User: This site looks awkward: a greasy, aromatic patch on a β-sheet, ringed by charged residues and a loop with exposed backbone. How does one small protein satisfy all three? The target is an AsnC family transcriptional regulator from an Acidobacteriota bacterium, and the binder is a 71-residue minibinder.
Target sequence: MEQSLDAIAWWPLRFPEGGSMRAYVLVNVRPGKVREVVRAVSQMEGVRHADACWGVTDIFAYVETPDEKTLHELVIDKIQSLEGVDRTETHIVVE
Starting binder: WRRRLRRLKREARGPEARRLVREATRAAERFPQRVGEISVLLSALENAARAPEGKPEGSLRVARRVARHFQ

Predicted structure:
């Protein structure tokens, strides 16, 4: 009963809008791949901006997705699957 | 982050980087719970401090954007 009331109260009012996930995804890439990877990441759904940088971290991507599941899919299935990506590190933005 | 910020205060090059380090310090003091954003801000500033001359622009742009999250 409590679950039903919570779902109803959240669903029609604010939950669909307030459920967005925001995160920084830090990406390291193989030498010579930064330009291709940052371009591909910039075009992905949910990526607000991506910057290629000199340093320990090659790309900083700021992402916004509707939920945590979509964020994991973006990171695992899309960003990490790009040729040249060595690793990623995700930092959730909290309110 | 205290140790990282102390190092950044010594290593930051140029007025914008120094300003952003000061902003990062205030953000970490005021919003210590925003660990992810603080971590990203520090990483961007560390990139900028270690960049070869003329190369810190991308990292400073990231730091500037992340710093705005705390305004």
């Amino acid at each position: 009963m409590e679950q039903s009331l919570d779902a109803i109260a959240w669903w029609p009012l604010r939950f669909p809008e307030g459920g967005s996930m925001r995160a920084y995804v830090l990406v390291n890439v193989r030498p010579g791949k930064v330009r291709e990877v940052v371009r591909a990441v910039s075009q992905m759904e949910g990526v607000r901006h991506a910057d290629a940088c000199w340093g320990v971290t090659d790309i900083f991507a700021y992402v916004e997705t509707p939920d945590e599941k979509t964020l994991h899919e973006l990171v695992i299935d899309k960003i990490q699957s790009l040729e040249g990506v060595d690793r990623t590190e995700t930092h959730i933005v909290v309110e | 982050w205290r140790r990282r910020l102390r190092r950044l205060k010594r290593e930051a090059r140029g007025p914008e980087a120094r300003r952003l380090v000061r902003e990062a310090t205030r953000a970490a003091e005021r919003f210590p719970q925003r660990v992810g954003e603080i971590s990203v801000l520090l990483s961007a500033l560390e990139n900028a401090a270690r960049a070869p001359e003329g190369k810190p622009e991308g990292s400073l742009r990231v730091a500037r954007r992340v710093a705005r999250h705390f305004q």

Advisor: By matching each zone with its own chemistry. Target Y24, L26 and F60 form the greasy patch, R22 and D51 supply opposite charges, and the loop from C53 to T57 offers backbone to hydrogen-bond. In the starting design, binder helix 3 sets V40, S43 and A44 on the patch and N47 on the loop, while helix 4 brings R61 and R65 to D51. Nothing here has been tested at the bench: the structures, and every effect on binding, are a model's predictions.

User: Start with K55E, at the helix 4 end near the loop. Is binding to the target predicted to tighten or loosen?

Advisor: Seemingly neither, so the starting design remains the current lead. Binder K55 rests against target W54, and E55 only grazes it. The prediction hardly shifts even though the charge reverses, which suggests this edge contact matters little.

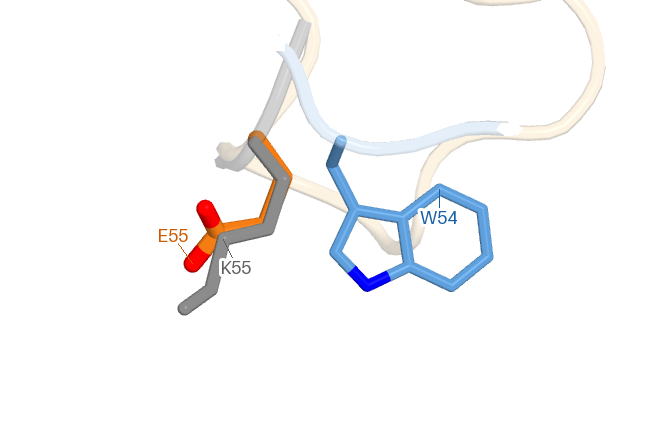
Close-up of K55E near target W54, with the old side chain gray, the new one orange and the target blue. These views use one predicted model apiece and draw its polar contacts as dashes; a bond that most other predictions lack is treated as absent in the text.

User: Next, E37V, at the start of helix 3. Stronger binder, weaker binder, or no change?

Advisor: Stronger binder, by prediction, and E37V becomes the current lead. Both E37 and V37 pack against target V93, but valine meets that nonpolar side chain with one of its own, a likely reason for the gain. Elsewhere, binder R34 picks up a side-chain hydrogen bond to the backbone of V94, while S59 loses its contact with C53.

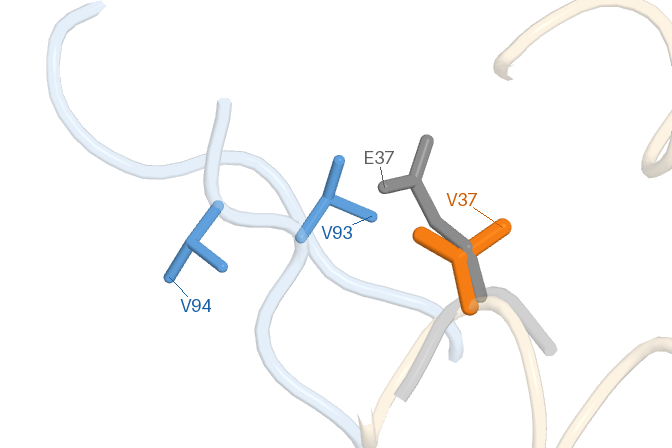
Close-up of E37V with target V93 and V94.

User: Now V40I, in the middle of the greasy patch. Is that mutant predicted to be a stronger binder?

Advisor: No, a much weaker one, so the E37V design stays in front. V40 touches target Y24, L26, F60 and H91. I40 keeps all of those except F60, and binder H69 also loses its packing on Y24. The swap adds just one carbon, so the likely problem is room: this spot seems too snug for it.

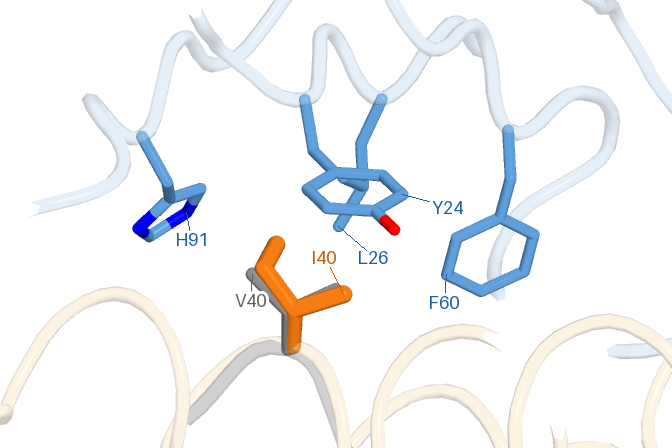
Close-up of V40I, the old binder laid onto the new pose, with target Y24, L26, F60 and H91.

User: What about H69E, near the end of helix 4? Is it predicted to be a stronger or weaker binder than the current lead?

Advisor: Stronger, and it is carried forward alongside E37V. H69 hydrogen-bonds to target Y24 and packs on Y24, Y62 and V93. E69 keeps the hydrogen bond and the Y24 packing, gives up Y62 and V93, and gains a salt bridge with R22. That pairing of opposite charges probably outweighs the lost packing. One blemish is that binder R34 now sits close to R22, like charge near like.

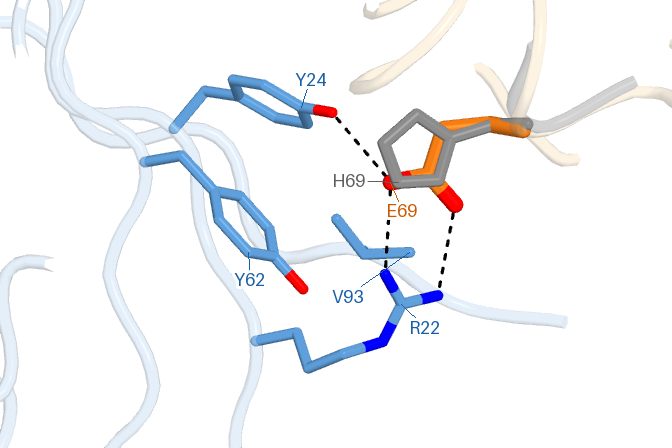
Close-up of H69E with target R22, Y24, Y62 and V93.

User: V62R, on helix 4, swaps a small nonpolar residue for a long charged one. What is it predicted to do to the interaction?

Advisor: It loosens it badly, and the lead is unchanged. V62 packs on target D51 and F60. For R62 the model gives no pose worth trusting, so there are no new contacts to read. An arginine could in principle attract D51, but its bulk and charge probably suit the space beside F60 poorly.

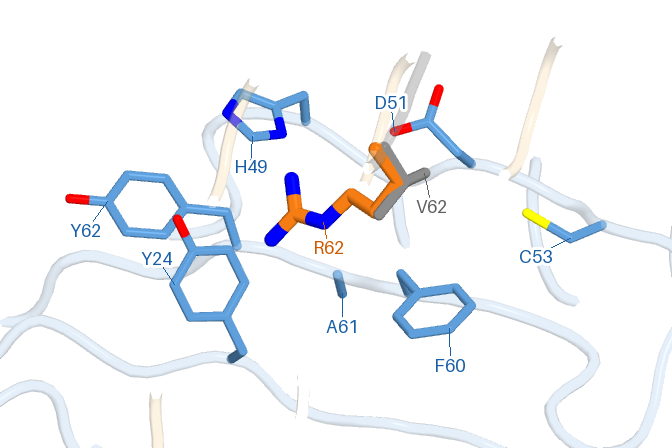
Close-up of V62R, the variant laid onto the earlier design's pose, with target residues including D51 and F60.

User: R34 sits in the loop before helix 3, uncomfortably near target R22. How is the R34A mutant expected to fare against the current lead?

Advisor: It fares worse, so R34 stays. The arginine hydrogen-bonds to the backbone of target V94 and forms a salt bridge with E95. A34 relieves the crowding with R22 but makes no steady contact of its own. The lost polar contacts probably cost more than the relief returns.

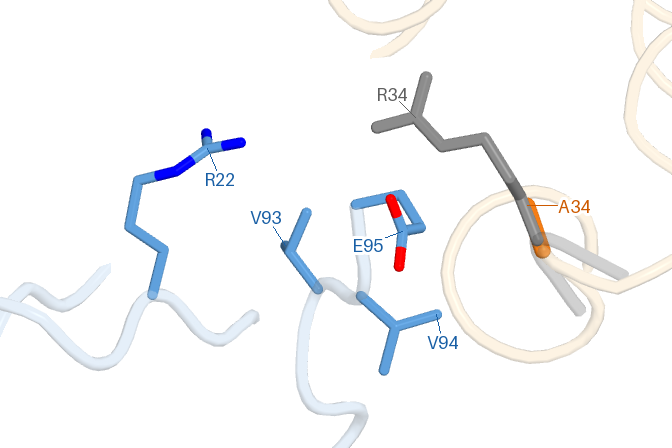
Close-up of R34A with target R22, V93, V94 and E95.

User: A44K puts a lysine on helix 3, facing the patch. Does the model expect tighter or looser binding?

Advisor: Looser, by a wide margin, and the lead stands. A44 is a small residue packed on target F60. The model cannot place K44 reliably, so its contacts are unknown. A long, charged chain is probably a poor guest where a methyl group meets an aromatic ring.

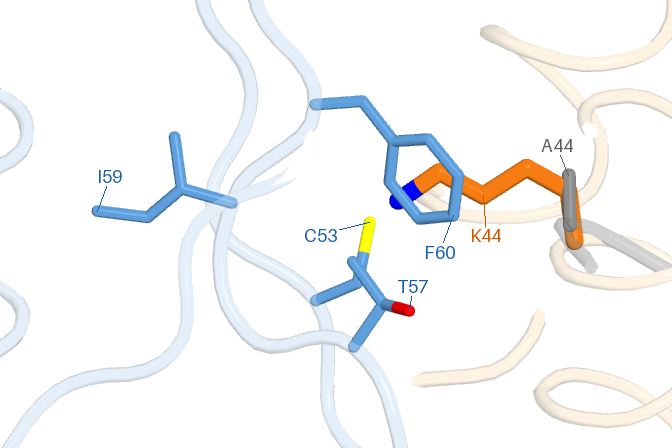
Close-up of A44K, the variant laid onto the earlier design's pose, with target C53, T57, I59 and F60.

User: Back to the loop with R34H. Which bin does the model choose: stronger, weaker, or no change?

Advisor: Weaker binder, so arginine is kept. H34 only brushes target V94, losing both the backbone hydrogen bond and the salt bridge with E95. Binder N47 gains packing on W54 and R50 gains packing on V56, yet the prediction still falls. Histidine is shorter and less reliably charged, so it probably can't replace arginine here.

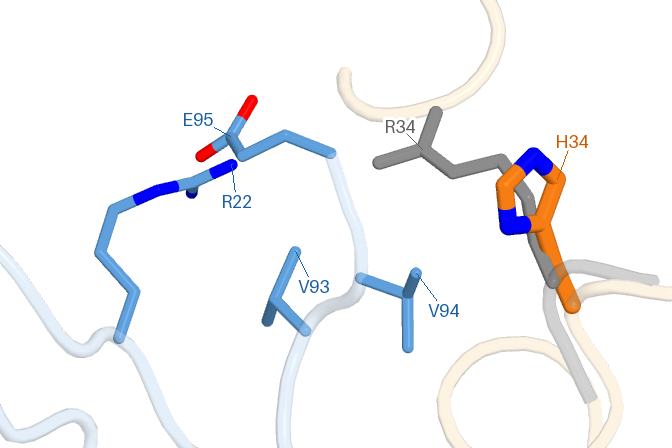
Close-up of R34H with target R22, V93, V94 and E95.

User: And R34G, which removes the side chain altogether? Is it a stronger binder by prediction?

Advisor: No, it's a weaker one, and the lead holds. G34 makes no steady contact with the target. There are gains nearby: the backbone of binder G36 hydrogen-bonds to H91, and N47 packs on W54. They don't appear to make up for what the arginine side chain supplied.

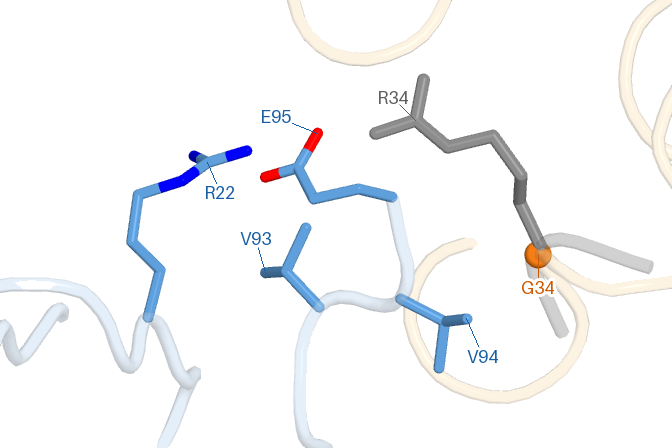
Close-up of R34G with target R22, V93, V94 and E95.

User: E69A strips the side chain from position 69. Is it predicted to be stronger or weaker than the current lead?

Advisor: Weaker, and by a lot, so E69 remains. The salt bridge with target R22 and both contacts with Y24 disappear, leaving A69 touching nothing steadily. R34 no longer crowds R22 and N47 gains packing on F60, but neither rescues the prediction. The glutamate's charge and polarity are probably doing real work.

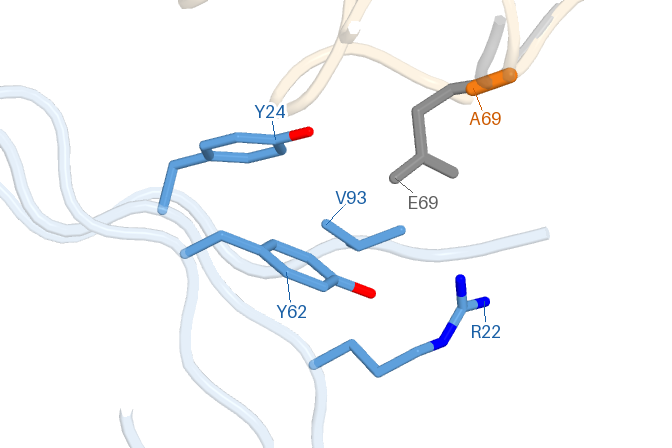
Close-up of E69A with target R22, Y24, Y62 and V93.

User: S43P places a proline within helix 3. What does the model say it does to the interaction?

Advisor: It loosens it severely, and the lead is unchanged. S43 packs on target F60, while P43 comes with no dependable pose. Proline cannot donate the backbone hydrogen bond a helix normally uses, so the likely damage is to the helix that carries much of the interface.

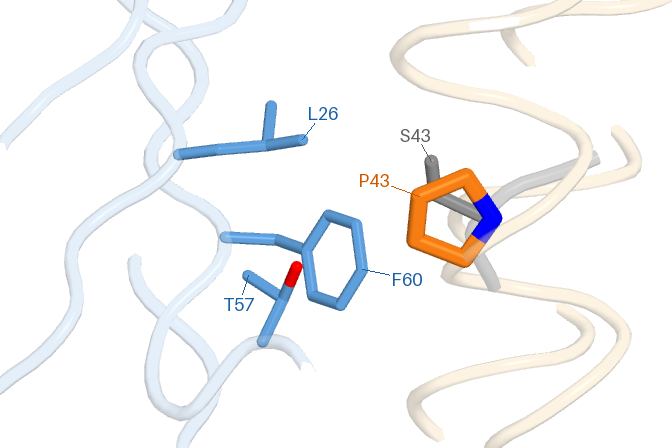
Close-up of S43P with target L26, T57 and F60.

User: Position 62 again, this time going smaller with V62A. How is it expected to fare?

Advisor: Worse than the current lead, though the drop is less drastic than with V62R. A62 still packs on target D51 and F60, and binder R61 adds packing on D51. However, R34 loses its hydrogen bond to the backbone of V94, and N47 loses the one to W54. Alanine probably fills the space beside F60 less well than valine.

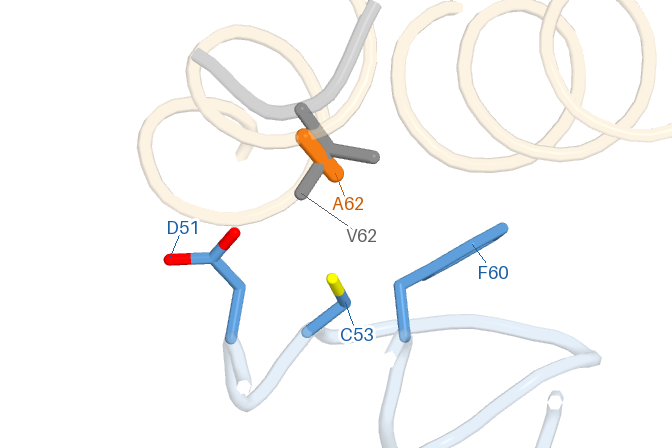
Close-up of V62A with target D51, C53 and F60.

User: N47Y trades a compact amide for a large aromatic ring, facing the target's loop. Tighter or looser, by prediction?

Advisor: Much looser, so N47 stays. The asparagine side chain hydrogen-bonds to the backbone of target W54, V56 and T57, and it packs on G55. Y47 has no trustworthy pose. Tyrosine lacks the amide and is far bulkier, so it probably can't take over that role.

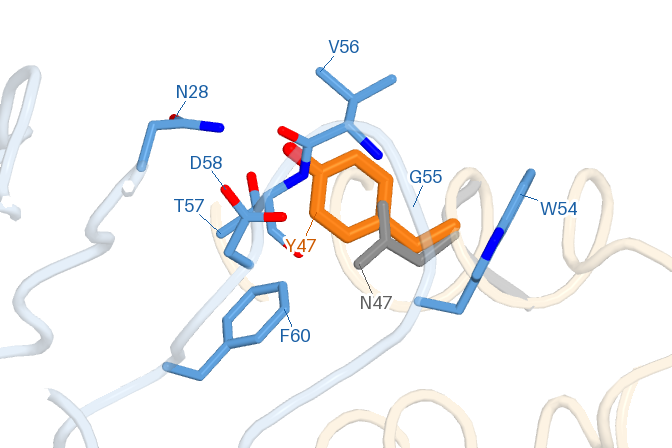
Close-up of N47Y, the variant laid onto the earlier design's pose, with target residues including W54, G55, V56 and T57.

User: R50H, further along helix 3: stronger, weaker, or no change?

Advisor: No change predicted, and the lead stays as it is. R50 only skims target W54, and H50 makes no steady contact. With so little touching before or after, there was probably little to lose.

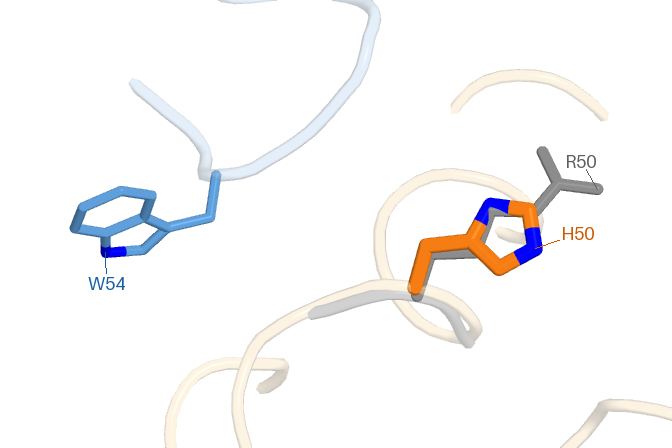
Close-up of R50H near target W54.

User: W1M changes the very first residue. Is that mutant predicted to be a stronger binder?

Advisor: Yes, stronger, and W1M joins E37V and H69E in the current lead. The contacts don't really explain it: neither W1 nor M1 steadily touches the target. The one difference listed is that binder R34 now packs on V94.

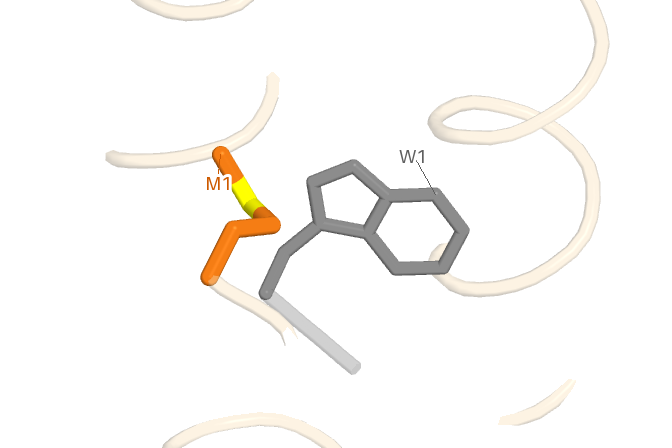
Close-up of W1M, with no target residue near enough to draw.

User: Try K55E again on this new background. Stronger or weaker than the current lead, by prediction?

Advisor: Neither; it is about on par, so K55 is retained. In this lead neither K55 nor E55 holds a steady contact. R34 loses its packing on V94, with no clear effect on the prediction. As before, this position seems tolerant.

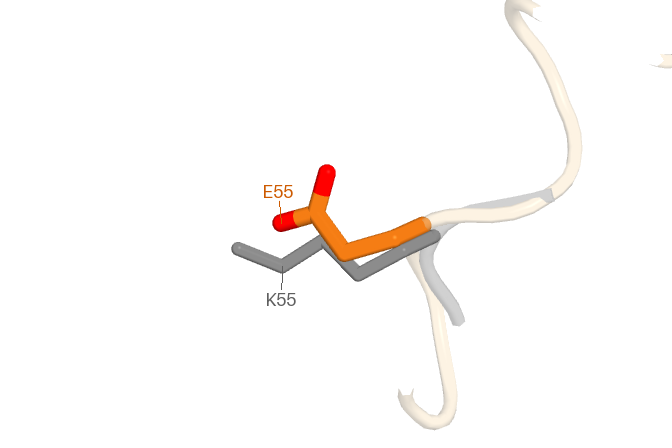
Close-up of K55E in the newer lead, with no target residue near enough to draw.

User: S39A, on helix 3, removes a hydroxyl. What is the predicted effect on the interaction?

Advisor: Nothing notable, and the lead is unchanged. S39 and A39 both just graze target H91, so the hydroxyl probably contributes little. R34's packing on V94 disappears here too.

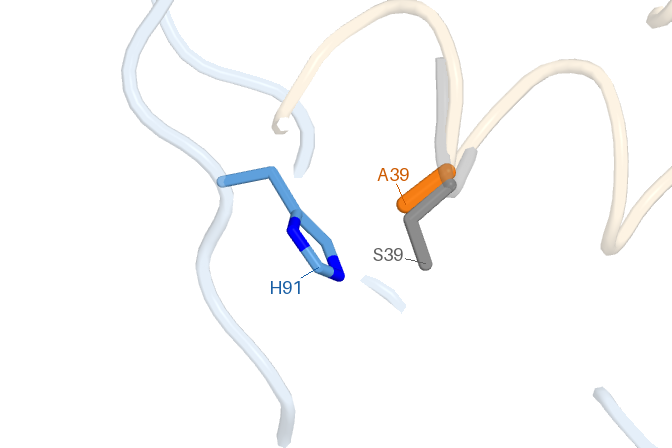
Close-up of S39A near target H91.

User: Q33D puts a negative charge in the loop beside R34. How does it fare in the model?

Advisor: About equally, so Q33 stays. Q33 brushes target V94 and E95, and D33 touches neither steadily. R34 again loses its packing on V94 without a visible penalty. That makes this contact a doubtful explanation for W1M's predicted gain.

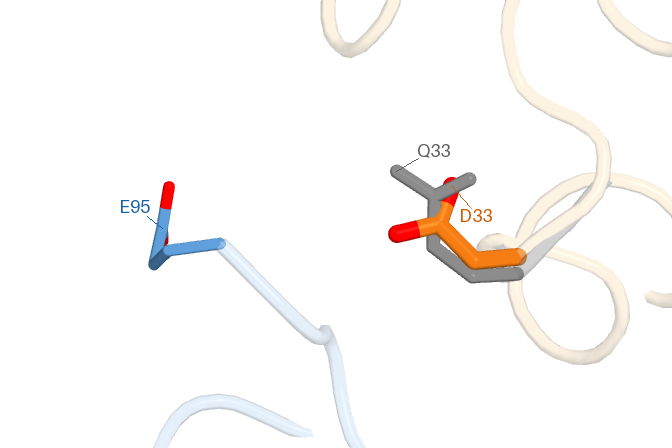
Close-up of Q33D near target E95.

User: V66M lengthens a nonpolar side chain on helix 4. Is binding predicted to tighten or loosen?

Advisor: Loosen, and heavily, so V66 is kept. Both V66 and M66 pack on target Y24, but binder E69 loses its own packing there. S59 regains contact with C53, which doesn't compensate. Methionine is longer, and probably fits poorly in this tight space.

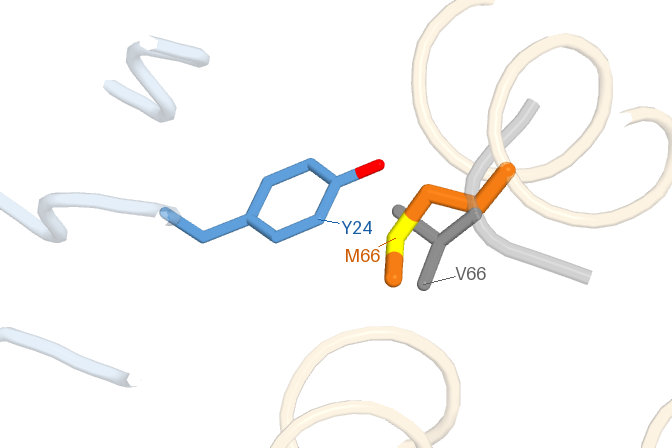
Close-up of V66M near target Y24.

User: So which design comes out on top overall?

Advisor: The one carrying E37V, H69E and W1M, which is predicted to bind far more strongly than the starting design.
Final design: MRRRLRRLKREARGPEARRLVREATRAAERFPQRVGVISVLLSALENAARAPEGKPEGSLRVARRVAREFQ

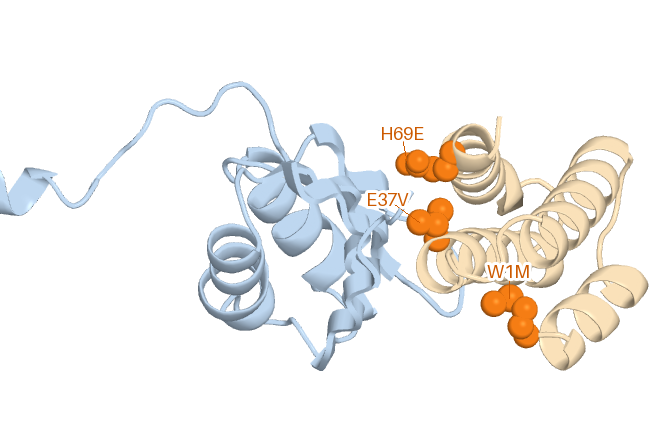
The whole final complex, target pale blue and binder pale orange, with the side chains that differ from the start as orange spheres.

User: What, then, does this target want from a binder?

Advisor: The predictions favor small, closely fitted side chains over the greasy patch. Keep valine at 40, 62 and 66: one carbon more at 40, a longer chain at 66, and either alanine or arginine at 62 were all predicted to hurt. Keep A44 small and uncharged, and keep proline out of position 43. Valine at 37 suits target V93.

Around that core, polar groups need exact partners. Position 69 wants glutamate, for R22 and Y24. Position 34 wants arginine, for the V94 backbone and E95; alanine, glycine and histidine all fell short. Position 47 wants asparagine to hydrogen-bond with the loop's backbone, and a bulky tyrosine should be avoided. R61 and R65 pair with D51, and R65 also reaches H49, so keeping them is sensible, though neither was varied.

Positions 33, 39, 50 and 55 tolerated the swaps tried, which makes them reasonable places to adjust other properties. The benefit of W1M remains unexplained, so it is better treated as an observation than a rule.